Tuning a nanobody against a DUF2188 domain

The target is a DUF2188 domain-containing protein from an unclassified Rhodanobacter.

Target sequence: MSVVFTIKEESNGLWGVYRDCELLIKQLTAAAAIKDGRELARLIHGQSGEAVTVALETPYSSILLARYAKPAPMLKLVAA

Starting nanobody, numbered sequentially along the chain: QVKLQESGGGLVQPGESLTLSCAVSVRNAIILGEGWYRQAPGKQREMVASITLGGSTNYLDSVKGRFTVSRDNTKNTVKLQMNSLKPEDTAIYYCNADLLSPATLGDYWGQGTQVTVSS

The two are predicted to dock like this:
């Protein structure tokens, strides 16, 4: 399972950090939202070991900012 | 469990300084942001200062330049330095924290500390 954090501009020109549809950190500049979103993703990945991504969303596209991969399972070593 | 405890309030003269501290005790959660709110008698609670996970700060316009919020991540302590205090700053000051646990996002408050600036 992977966790996705999204950085989006809210109304009035301020930015927020979301998980799914839930706003977690609000009223940020774009630079602050990127910084906070990347730090949060790093902390969550370190705590859970789950794959985590952070994306900047614009009206037209989604830009990957960071990806933390899940460790490879040991079962691949025995499948030969 | 989550516990927020304020300290540092008191009675001061106009123009003096106080430093408020908030000790935040948490387990299995990430502090997304912390802040200070105040409430004077008969008024609504208002945000005074906030600081995010990444260190971004925000201030009530009337305290900008006089108050400074800071955080010590090694001690999970947030502080509010209040300089050039005015009678209008008299209020109960509350520490607030937004916490993210694996299951929930929670908003937590301390019990409050009184700051009185004599007129």
């Amino acid at each position: 399972m992977s966790v996705v954090f999204t950085i989006k501009e809210e109304s009035n020109g301020l930015w927020g950090v979301y998980r799914d549809c839930e706003l977690l950190i609000k009223q940020l500049t774009a630079a602050a939202a990127i910084k906070d979103g990347r730090e949060l993703a790093r902390l969550i990945h370190g705590q859970s070991g789950e794959a985590v991504t952070v994306a900047l969303e614009t009206p037209y596209s989604s830009i990957l900012l960071a990806r933390y991969a899940k460790p490879a399972p040991m079962l691949k070593l025995v499948a030969a | 469990q989550v516990k927020l405890q304020e300290s540092g309030g008191g009675l001061v003269q106009p123009g003096e300084s106080l430093t408020l501290s908030c000790a935040v005790s948490v387990r299995n959660a990430i502090i997304l942001g912390e802040g200070w709110y105040r409430q004077a008698p008969g008024k609504q609670r208002e945000m005074v200062a906030s600081i995010t996970l990444g260190g971004s700060t925000n201030y009530l316009d009337s305290v900008k330049g006089r108050f400074t919020v800071s955080r010590d991540n090694t001690k999970n302590t947030v502080k509010l330095q209040m300089n050039s205090l005015k009678p209008e700053d008299t209020a109960i000051y509350y520490c607030n924290a937004d916490l993210l646990s694996p299951a929930t996002l929670g908003d937590y408050w301390g019990q409050g500390t009184q700051v009185t600036v004599s007129s």

All the structures and binding effects described here come from computation, and none has been measured.

What happens if the nanobody takes asparagine 58 to arginine in CDR2 and aspartate 107 to glutamate in CDR3? Neither original residue keeps steady contact with the target. The pair is predicted to strengthen binding, and this variant becomes the template for further mutations. Arg58 just grazes the target's Gln27, while Glu107 still has no regular partner. Longer reach may help, but neither mutation can be credited alone.

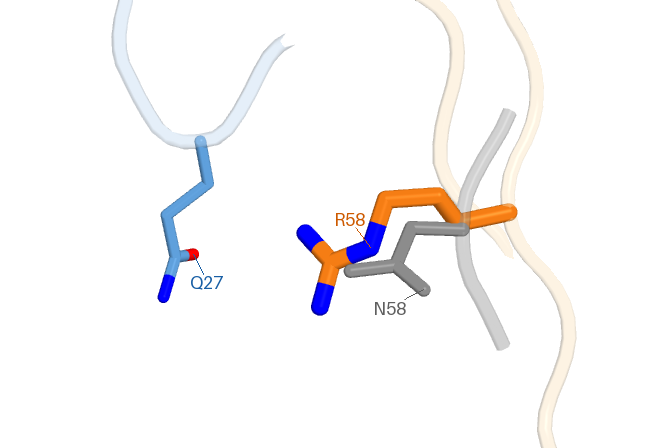
Asparagine 58 to arginine beside the target's Gln27, with the old side chain gray, the new one orange and target residues blue. Only one of the repeated predictions is pictured each time, with dashes for its possible hydrogen bonds; the text follows the consensus of the predictions, so the two can differ.

How does the template respond to isoleucine 30 to tyrosine with glycine 55 to alanine? Ile30, in CDR1, lies against the target's helical Leu40, Leu43, Ile44 and Gln47, while Gly55, in CDR2, brushes its Asp36. The variant is expected to be a weaker binder. Tyr30 keeps three of those partners but loses Leu40, and Ala55 still only brushes Asp36. A flat ring may fit this patch less well than a branched chain, though the added methyl group at 55 could also be responsible.

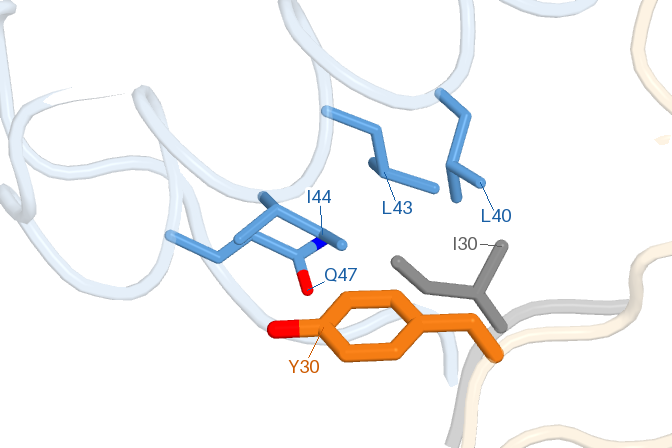
Isoleucine 30 to tyrosine, with the target's Leu40, Leu43, Ile44 and Gln47.

What about two aromatic rings in CDR3, leucine 100 to phenylalanine and leucine 105 to phenylalanine? Both leucines rest on Leu24, in a target strand. Predicted binding is about the same, so the template stays. Phe100 reaches the target's Phe5, Arg19, Leu24 and Ile44, and Phe105 meets its Glu22 and Leu24. The surface seems to accept larger hydrophobic groups, but touching more residues brings no net gain.

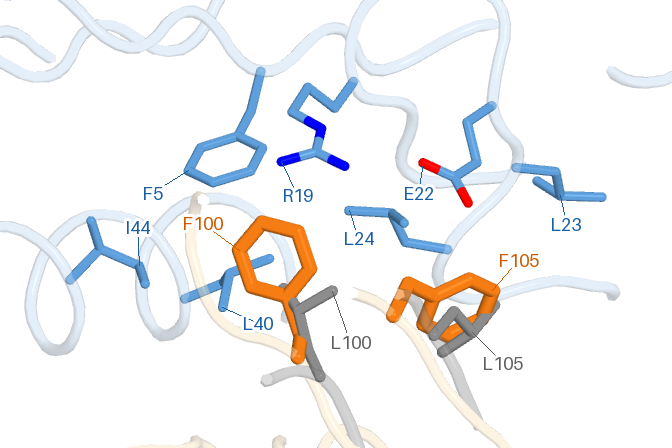
Leucines 100 and 105 to phenylalanine, with target residues including Phe5, Arg19, Glu22, Leu24 and Ile44.

Suppose the mutations are threonine 52 to asparagine, leucine 53 to serine and leucine 100 to threonine? In CDR2, Thr52 hydrogen bonds to the target's Asp36 and Leu53 sits against its Glu39, Leu40 and Leu43, while Leu100 covers its Leu24. This combination is predicted to weaken binding greatly, and no reliable bound structure emerges. Replacing two leucines with small polar residues plausibly removes much of the hydrophobic contact, although the change at 52 may contribute.

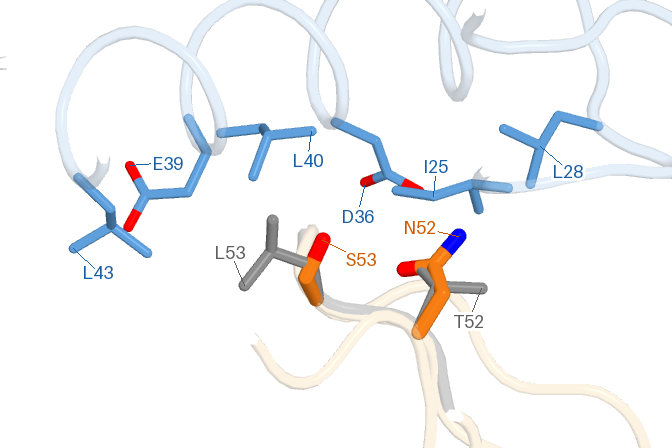
Leucine 53 to serine and threonine 52 to asparagine, laid onto the template's pose near the target's Asp36, Glu39, Leu40 and Leu43.

Does it go differently if Leu53 stays, and threonine 52 to asparagine comes with arginine 58 to threonine and leucine 100 to lysine? The original residues respectively bond to the target's Asp36, graze its Gln27 and cover its Leu24. Again the variant is expected to be a much weaker binder, with no dependable placement on the target. Lysine would bring charge to a hydrophobic contact near the target's positive Arg19, which is one possible cause among the three mutations.

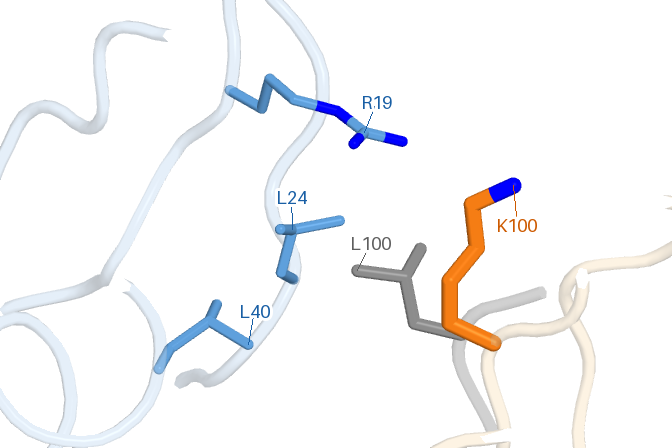
Leucine 100 to lysine, laid onto the template's pose near the target's Arg19, Leu24 and Leu40.

What does glycine 54 to aspartate do by itself? This CDR2 glycine hydrogen bonds through its backbone to Lys35 and Asp36 on the target's helix. The mutation is predicted to weaken binding sharply. There is no trustworthy bound structure to inspect, but a carboxylate so close to the target's Asp36 could be repelled, and any side chain might disturb the close backbone approach.

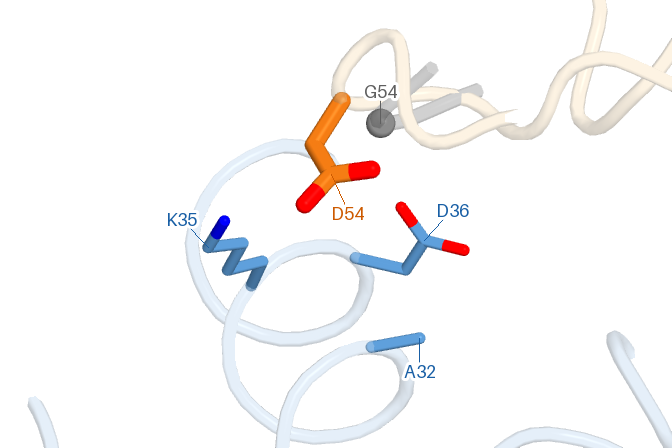
Glycine 54 to aspartate, with the target's Ala32, Lys35 and Asp36.

Would an uncharged option, glycine 54 to glutamine, behave differently at the same backbone contact with the target's Lys35 and Asp36? It too is expected to be a far weaker binder, and its position on the target is unresolved. Charge repulsion therefore cannot explain both results. A polar side chain may simply be costly to accommodate here.

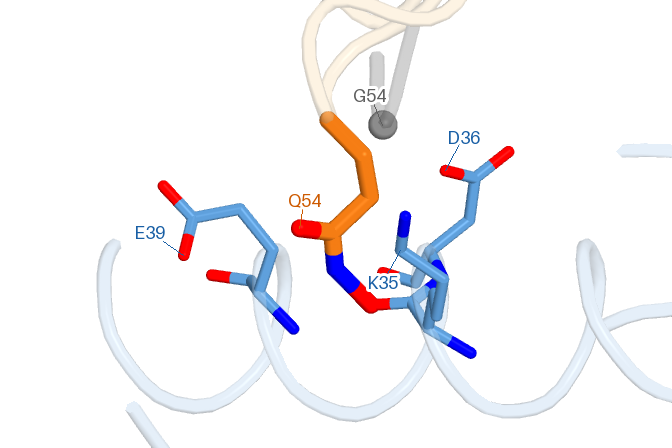
Glycine 54 to glutamine, with the target's Lys35, Asp36 and Glu39.

And glycine 54 to tyrosine, which puts a ring where only backbone meets the target's Lys35 and Asp36? Predicted binding falls steeply, once more without a credible bound arrangement. All three replacements add both bulk and a polar group, so these variants cannot tell which feature matters.

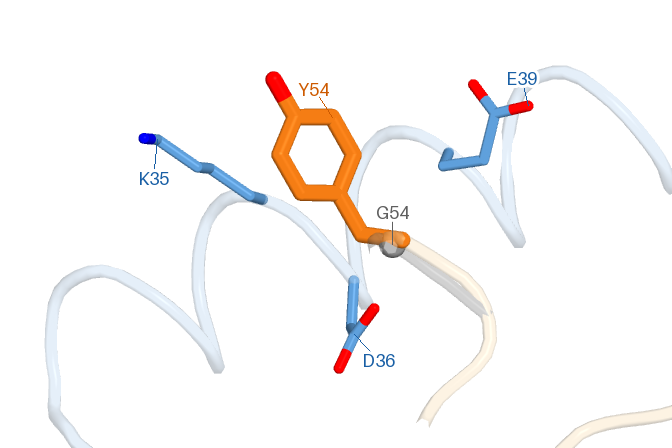
Glycine 54 to tyrosine, with the target's Lys35, Asp36 and Glu39.

What follows from arginine 58 to isoleucine together with leucine 100 to glutamine? Arg58 has only its light touch on the target's Gln27, and Leu100 lies on its Leu24. The pair is predicted to weaken binding severely, leaving no convincing complex. Every polar replacement of Leu100 has now appeared in a much poorer variant, whereas phenylalanine is tolerated. That suggests a need for hydrophobicity at 100, though other mutations are present each time.

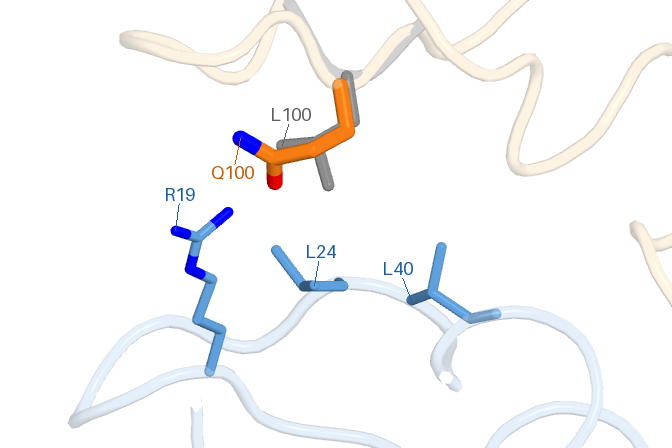
Leucine 100 to glutamine, with the target's Arg19, Leu24 and Leu40.

How much does arginine 58 to lysine matter, given that the arginine only skims the target's Gln27? Binding is predicted to be essentially unchanged, and the template keeps Arg58. Lys58 lies along the target's Gln27 and hydrogen bonds to its backbone. Either long, positive side chain appears to serve in this pose, and the added bond gives no evident advantage.

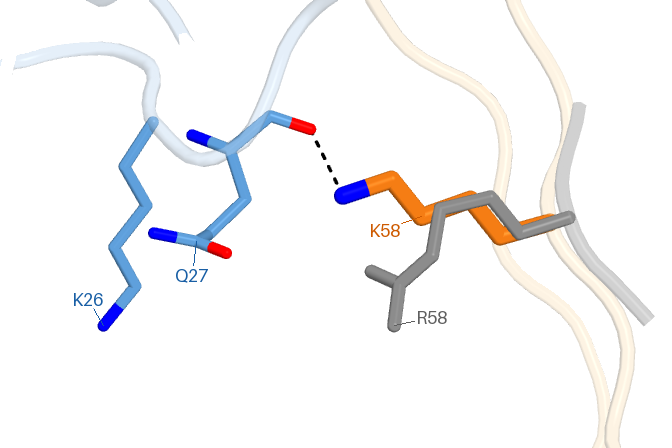
Arginine 58 to lysine, with the target's Lys26 and Gln27.

What if arginine 58 to asparagine restores the starting residue, alongside serine 101 to glycine? Arg58 brushes the target's Gln27, and Ser101, in CDR3, has no lasting contact. This variant is expected to be a weaker binder. Neither new residue holds onto the target, and the nanobody's Leu105 loses the target's Leu24. Shorter reach at 58 could be the cause, as could a CDR3 loop loosened by glycine.

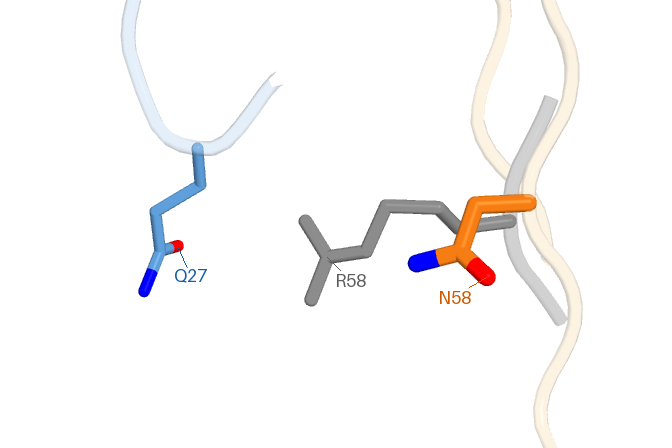
Arginine 58 to asparagine, with the target's Gln27.

Where do glycine 54 to phenylalanine, threonine 57 to isoleucine and leucine 105 to phenylalanine lead together? Gly54 makes its backbone bonds to the target's Lys35 and Asp36, Thr57 in CDR2 has no steady contact, and Leu105 rests on the target's Leu24. The trio is predicted to strengthen binding greatly and becomes the new template.

The nanobody shifts its pose. Phe54 keeps the backbone bond to the target's Lys35 and lies against its Ile25, Asp36, Glu39 and Leu40. Phe105 spans the target's Glu22, Leu23 and Leu24, while Ile57 has no regular partner. The nanobody's Thr52, Ser56 and Arg58 gain contacts with the target's Ile25, Asp36 and Leu14 respectively. Meanwhile its Ile30 and Leu32 leave the target's Leu40, and Ile30 also leaves Ile44. A wholly nonpolar ring may settle where tyrosine's hydroxyl cannot, but the companion mutations may be what allows this, so none earns sole credit.

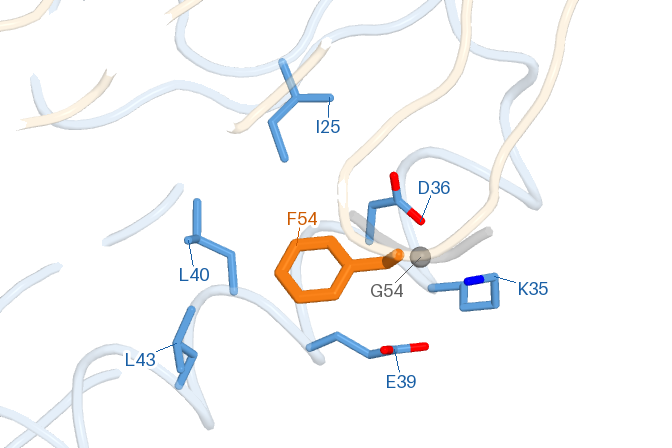
Glycine 54 to phenylalanine, with the target's Ile25, Lys35, Asp36, Glu39, Leu40 and Leu43.

Does glutamate 107 to aspartate make a difference, now that Glu107 forms a salt bridge with Lys26 on a target strand? The shorter side chain is predicted to weaken binding. Asp107 still makes the bridge, so the contacts alone do not explain the loss. Glutamate's extra methylene may let the charges meet with less strain.

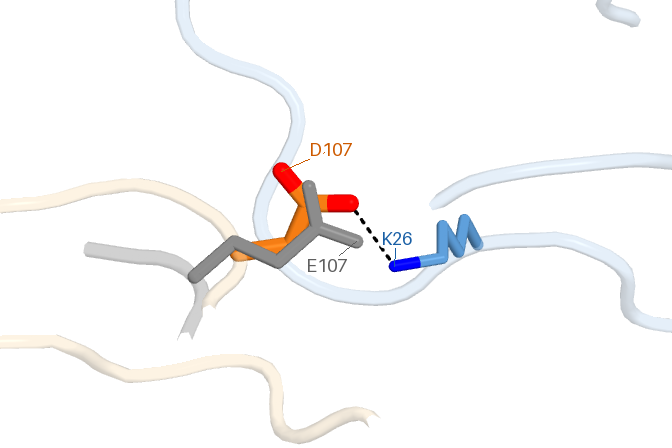
Glutamate 107 to aspartate, with the target's Lys26.

What comes of leucine 32 to histidine, at a CDR1 position that leans on the target's Leu24? The variant is expected to be a far weaker binder, and no reliable complex is found. Because the mutation stands alone, it singles out Leu32 as important. A polar imidazole ring probably suits this hydrophobic spot poorly.

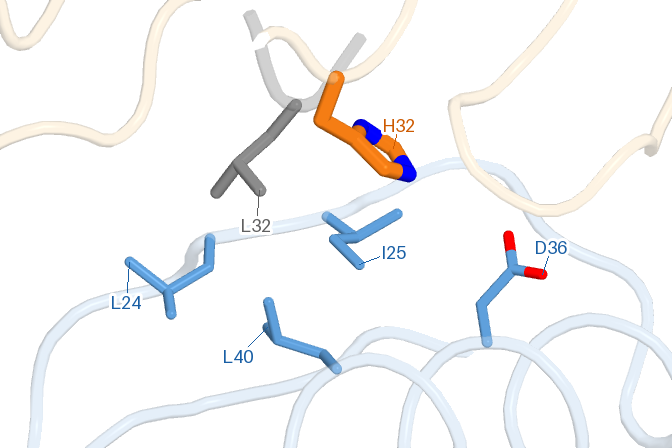
Leucine 32 to histidine, with the target's Leu24, Ile25, Asp36 and Leu40.

How does arginine 58 to lysine fare in this template, paired with aspartate 98 to tyrosine? Arg58 now lies against the target's Leu14 and Leu28 and bonds to the backbone of its Gln27. Asp98, in CDR3, forms a salt bridge with the target's Lys26. Together the mutations are predicted to weaken binding greatly. Lys58 touches only the target's Gln27, and Tyr98 hydrogen bonds to and rests on its Lys26. The nanobody's Thr52 and Phe54 both lose the target's Ile25, with Thr52 now pressing on Asp36. Either mutation could be responsible, since lysine's earlier neutrality belongs to a different pose.

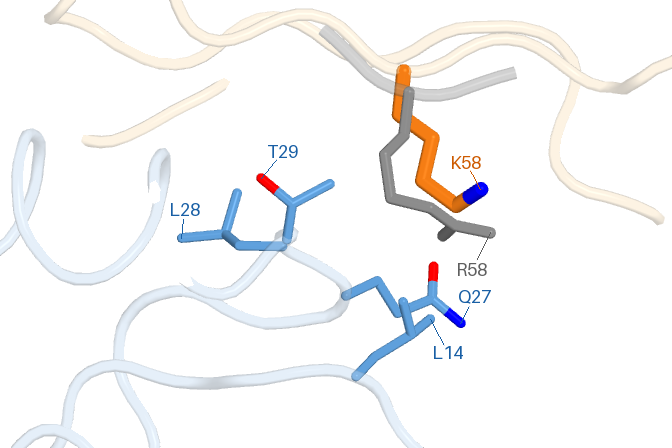
Arginine 58 to lysine, with the target's Leu14, Gln27, Leu28 and Thr29.

What is the effect of glycine 33 to threonine, at a CDR1 position with no steady target contact? This variant is expected to be a stronger binder and takes over as the template. Thr33 only grazes the target's Ile25, but its neighbor Leu32 regains the target's Leu40. The nanobody's Thr52 and Phe54 lose the target's Ile25, and Asp98 gives up its salt bridge to the target's Lys26, so those contacts appear dispensable here. Threonine may help indirectly, by stiffening the loop and seating Leu32.

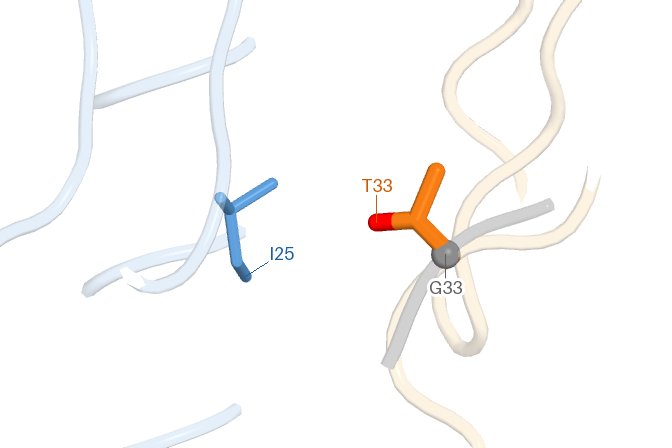
Glycine 33 to threonine, with the target's Ile25.

What happens with phenylalanine 54 to leucine and phenylalanine 105 to methionine? Phe54 bonds through its backbone to the target's Lys35 and covers its Asp36, Glu39 and Leu40, while Phe105 spans its Glu22, Leu23 and Leu24. The pair is predicted to weaken binding greatly. Leu54 touches the target's Lys35, Asp36 and Glu39, bonding to Asp36 but missing Leu40, and Met105 retains only the target's Leu24. The nanobody's Ser56 hydrogen bond and Glu107 salt bridge disappear, although its Ile30 gains the target's Leu40, Ile44 and Gln47. Hydrophobicity alone seems insufficient, and at least one ring probably matters for its shape.

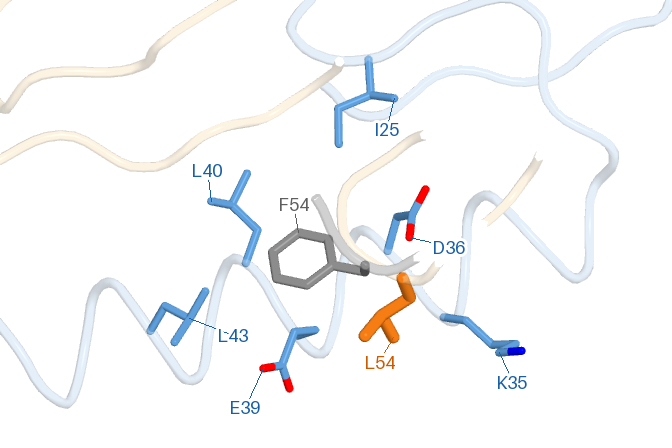
Phenylalanine 54 to leucine, with the target's Ile25, Lys35, Asp36, Glu39, Leu40 and Leu43.

Does alanine 103 to aspartate, adding charge at a CDR3 position with no steady contact, change anything? Predicted binding stays about level, and the template keeps its alanine. Asp103 finds no partner either, so its charge probably sits in solvent.

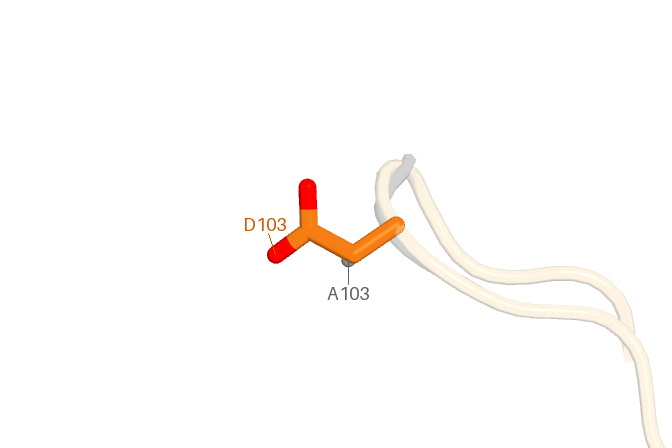
Alanine 103 to aspartate, with no target residue near enough to be drawn.

What about phenylalanine 105 to tyrosine combined with glutamate 107 to aspartate? Phe105 covers the target's Glu22, Leu23 and Leu24, and Glu107 pairs with its Lys26. The variant is expected to be a weaker binder and is set aside. Tyr105 stays on the target's Glu22 and Leu24 and adds a backbone hydrogen bond with Glu22, but loses Leu23. Asp107 makes no steady contact, and the nanobody's Ile30 slips off the target's Leu43. Aspartate at 107 is unfavorable alone in the previous template, so tyrosine need not be the cause.

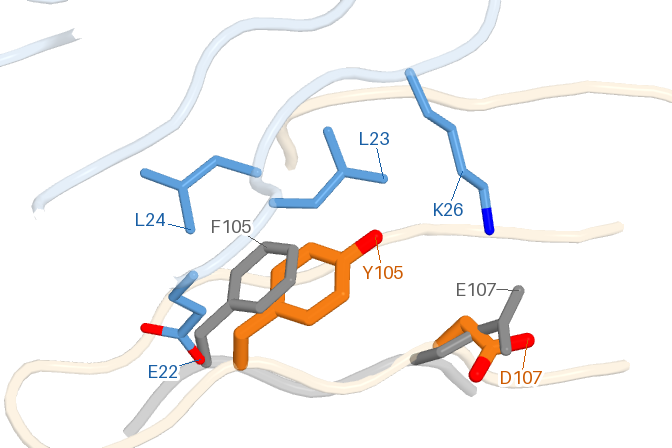
Phenylalanine 105 to tyrosine and glutamate 107 to aspartate, with the target's Glu22, Leu23, Leu24 and Lys26.

The best design overall is the template that gains Thr33, and it also carries Phe54, Ile57, Arg58, Phe105 and Glu107. It is expected to be a far stronger binder than the starting nanobody, and its interface is modelled with confidence.

Final sequence: QVKLQESGGGLVQPGESLTLSCAVSVRNAIILTEGWYRQAPGKQREMVASITLFGSIRYLDSVKGRFTVSRDNTKNTVKLQMNSLKPEDTAIYYCNADLLSPATFGEYWGQGTQVTVSS

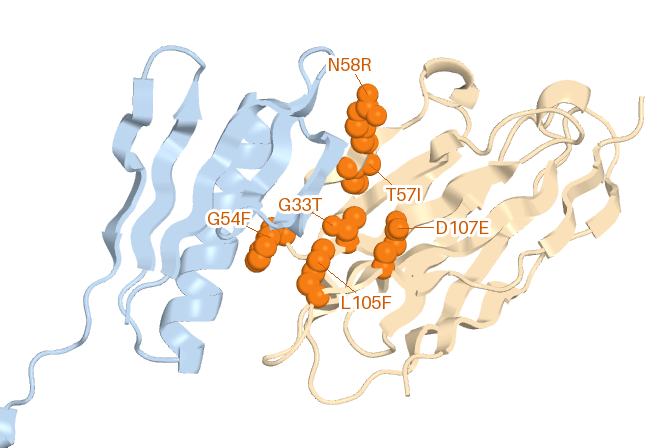
The final complex, with the target pale blue, the nanobody pale orange and the side chains that differ from the start as orange spheres.

The predictions favor a binder that lays nonpolar side chains across the target's helix and neighboring strand. In the nanobody, Leu32 joins the target's Leu24 and Leu40, and Ile30 meets its Leu43. Phe54 covers the target's Asp36, Glu39 and Leu40, and Phe105 covers its Glu22 through Leu24. The two rings are supported as a pair, in a design that also has Ile57, and threonine is preferred to glycine at 33.

Polar contacts complete the modelled interface. The hydroxyl-bearing Thr52 and Ser56 bond to the target's Asp36, the backbone at 54 bonds to its Lys35, the long Arg58 reaches the backbone of its Gln27, and Glu107 pairs with its Lys26. The predictions argue against histidine at nanobody position 32, aspartate at 107, and aspartate, glutamine or tyrosine at 54, those three being tried only before the pose shifts. Less directly, they discourage polar residues at 53 and 100, tyrosine at 98, and trading both phenylalanines for nonaromatic side chains.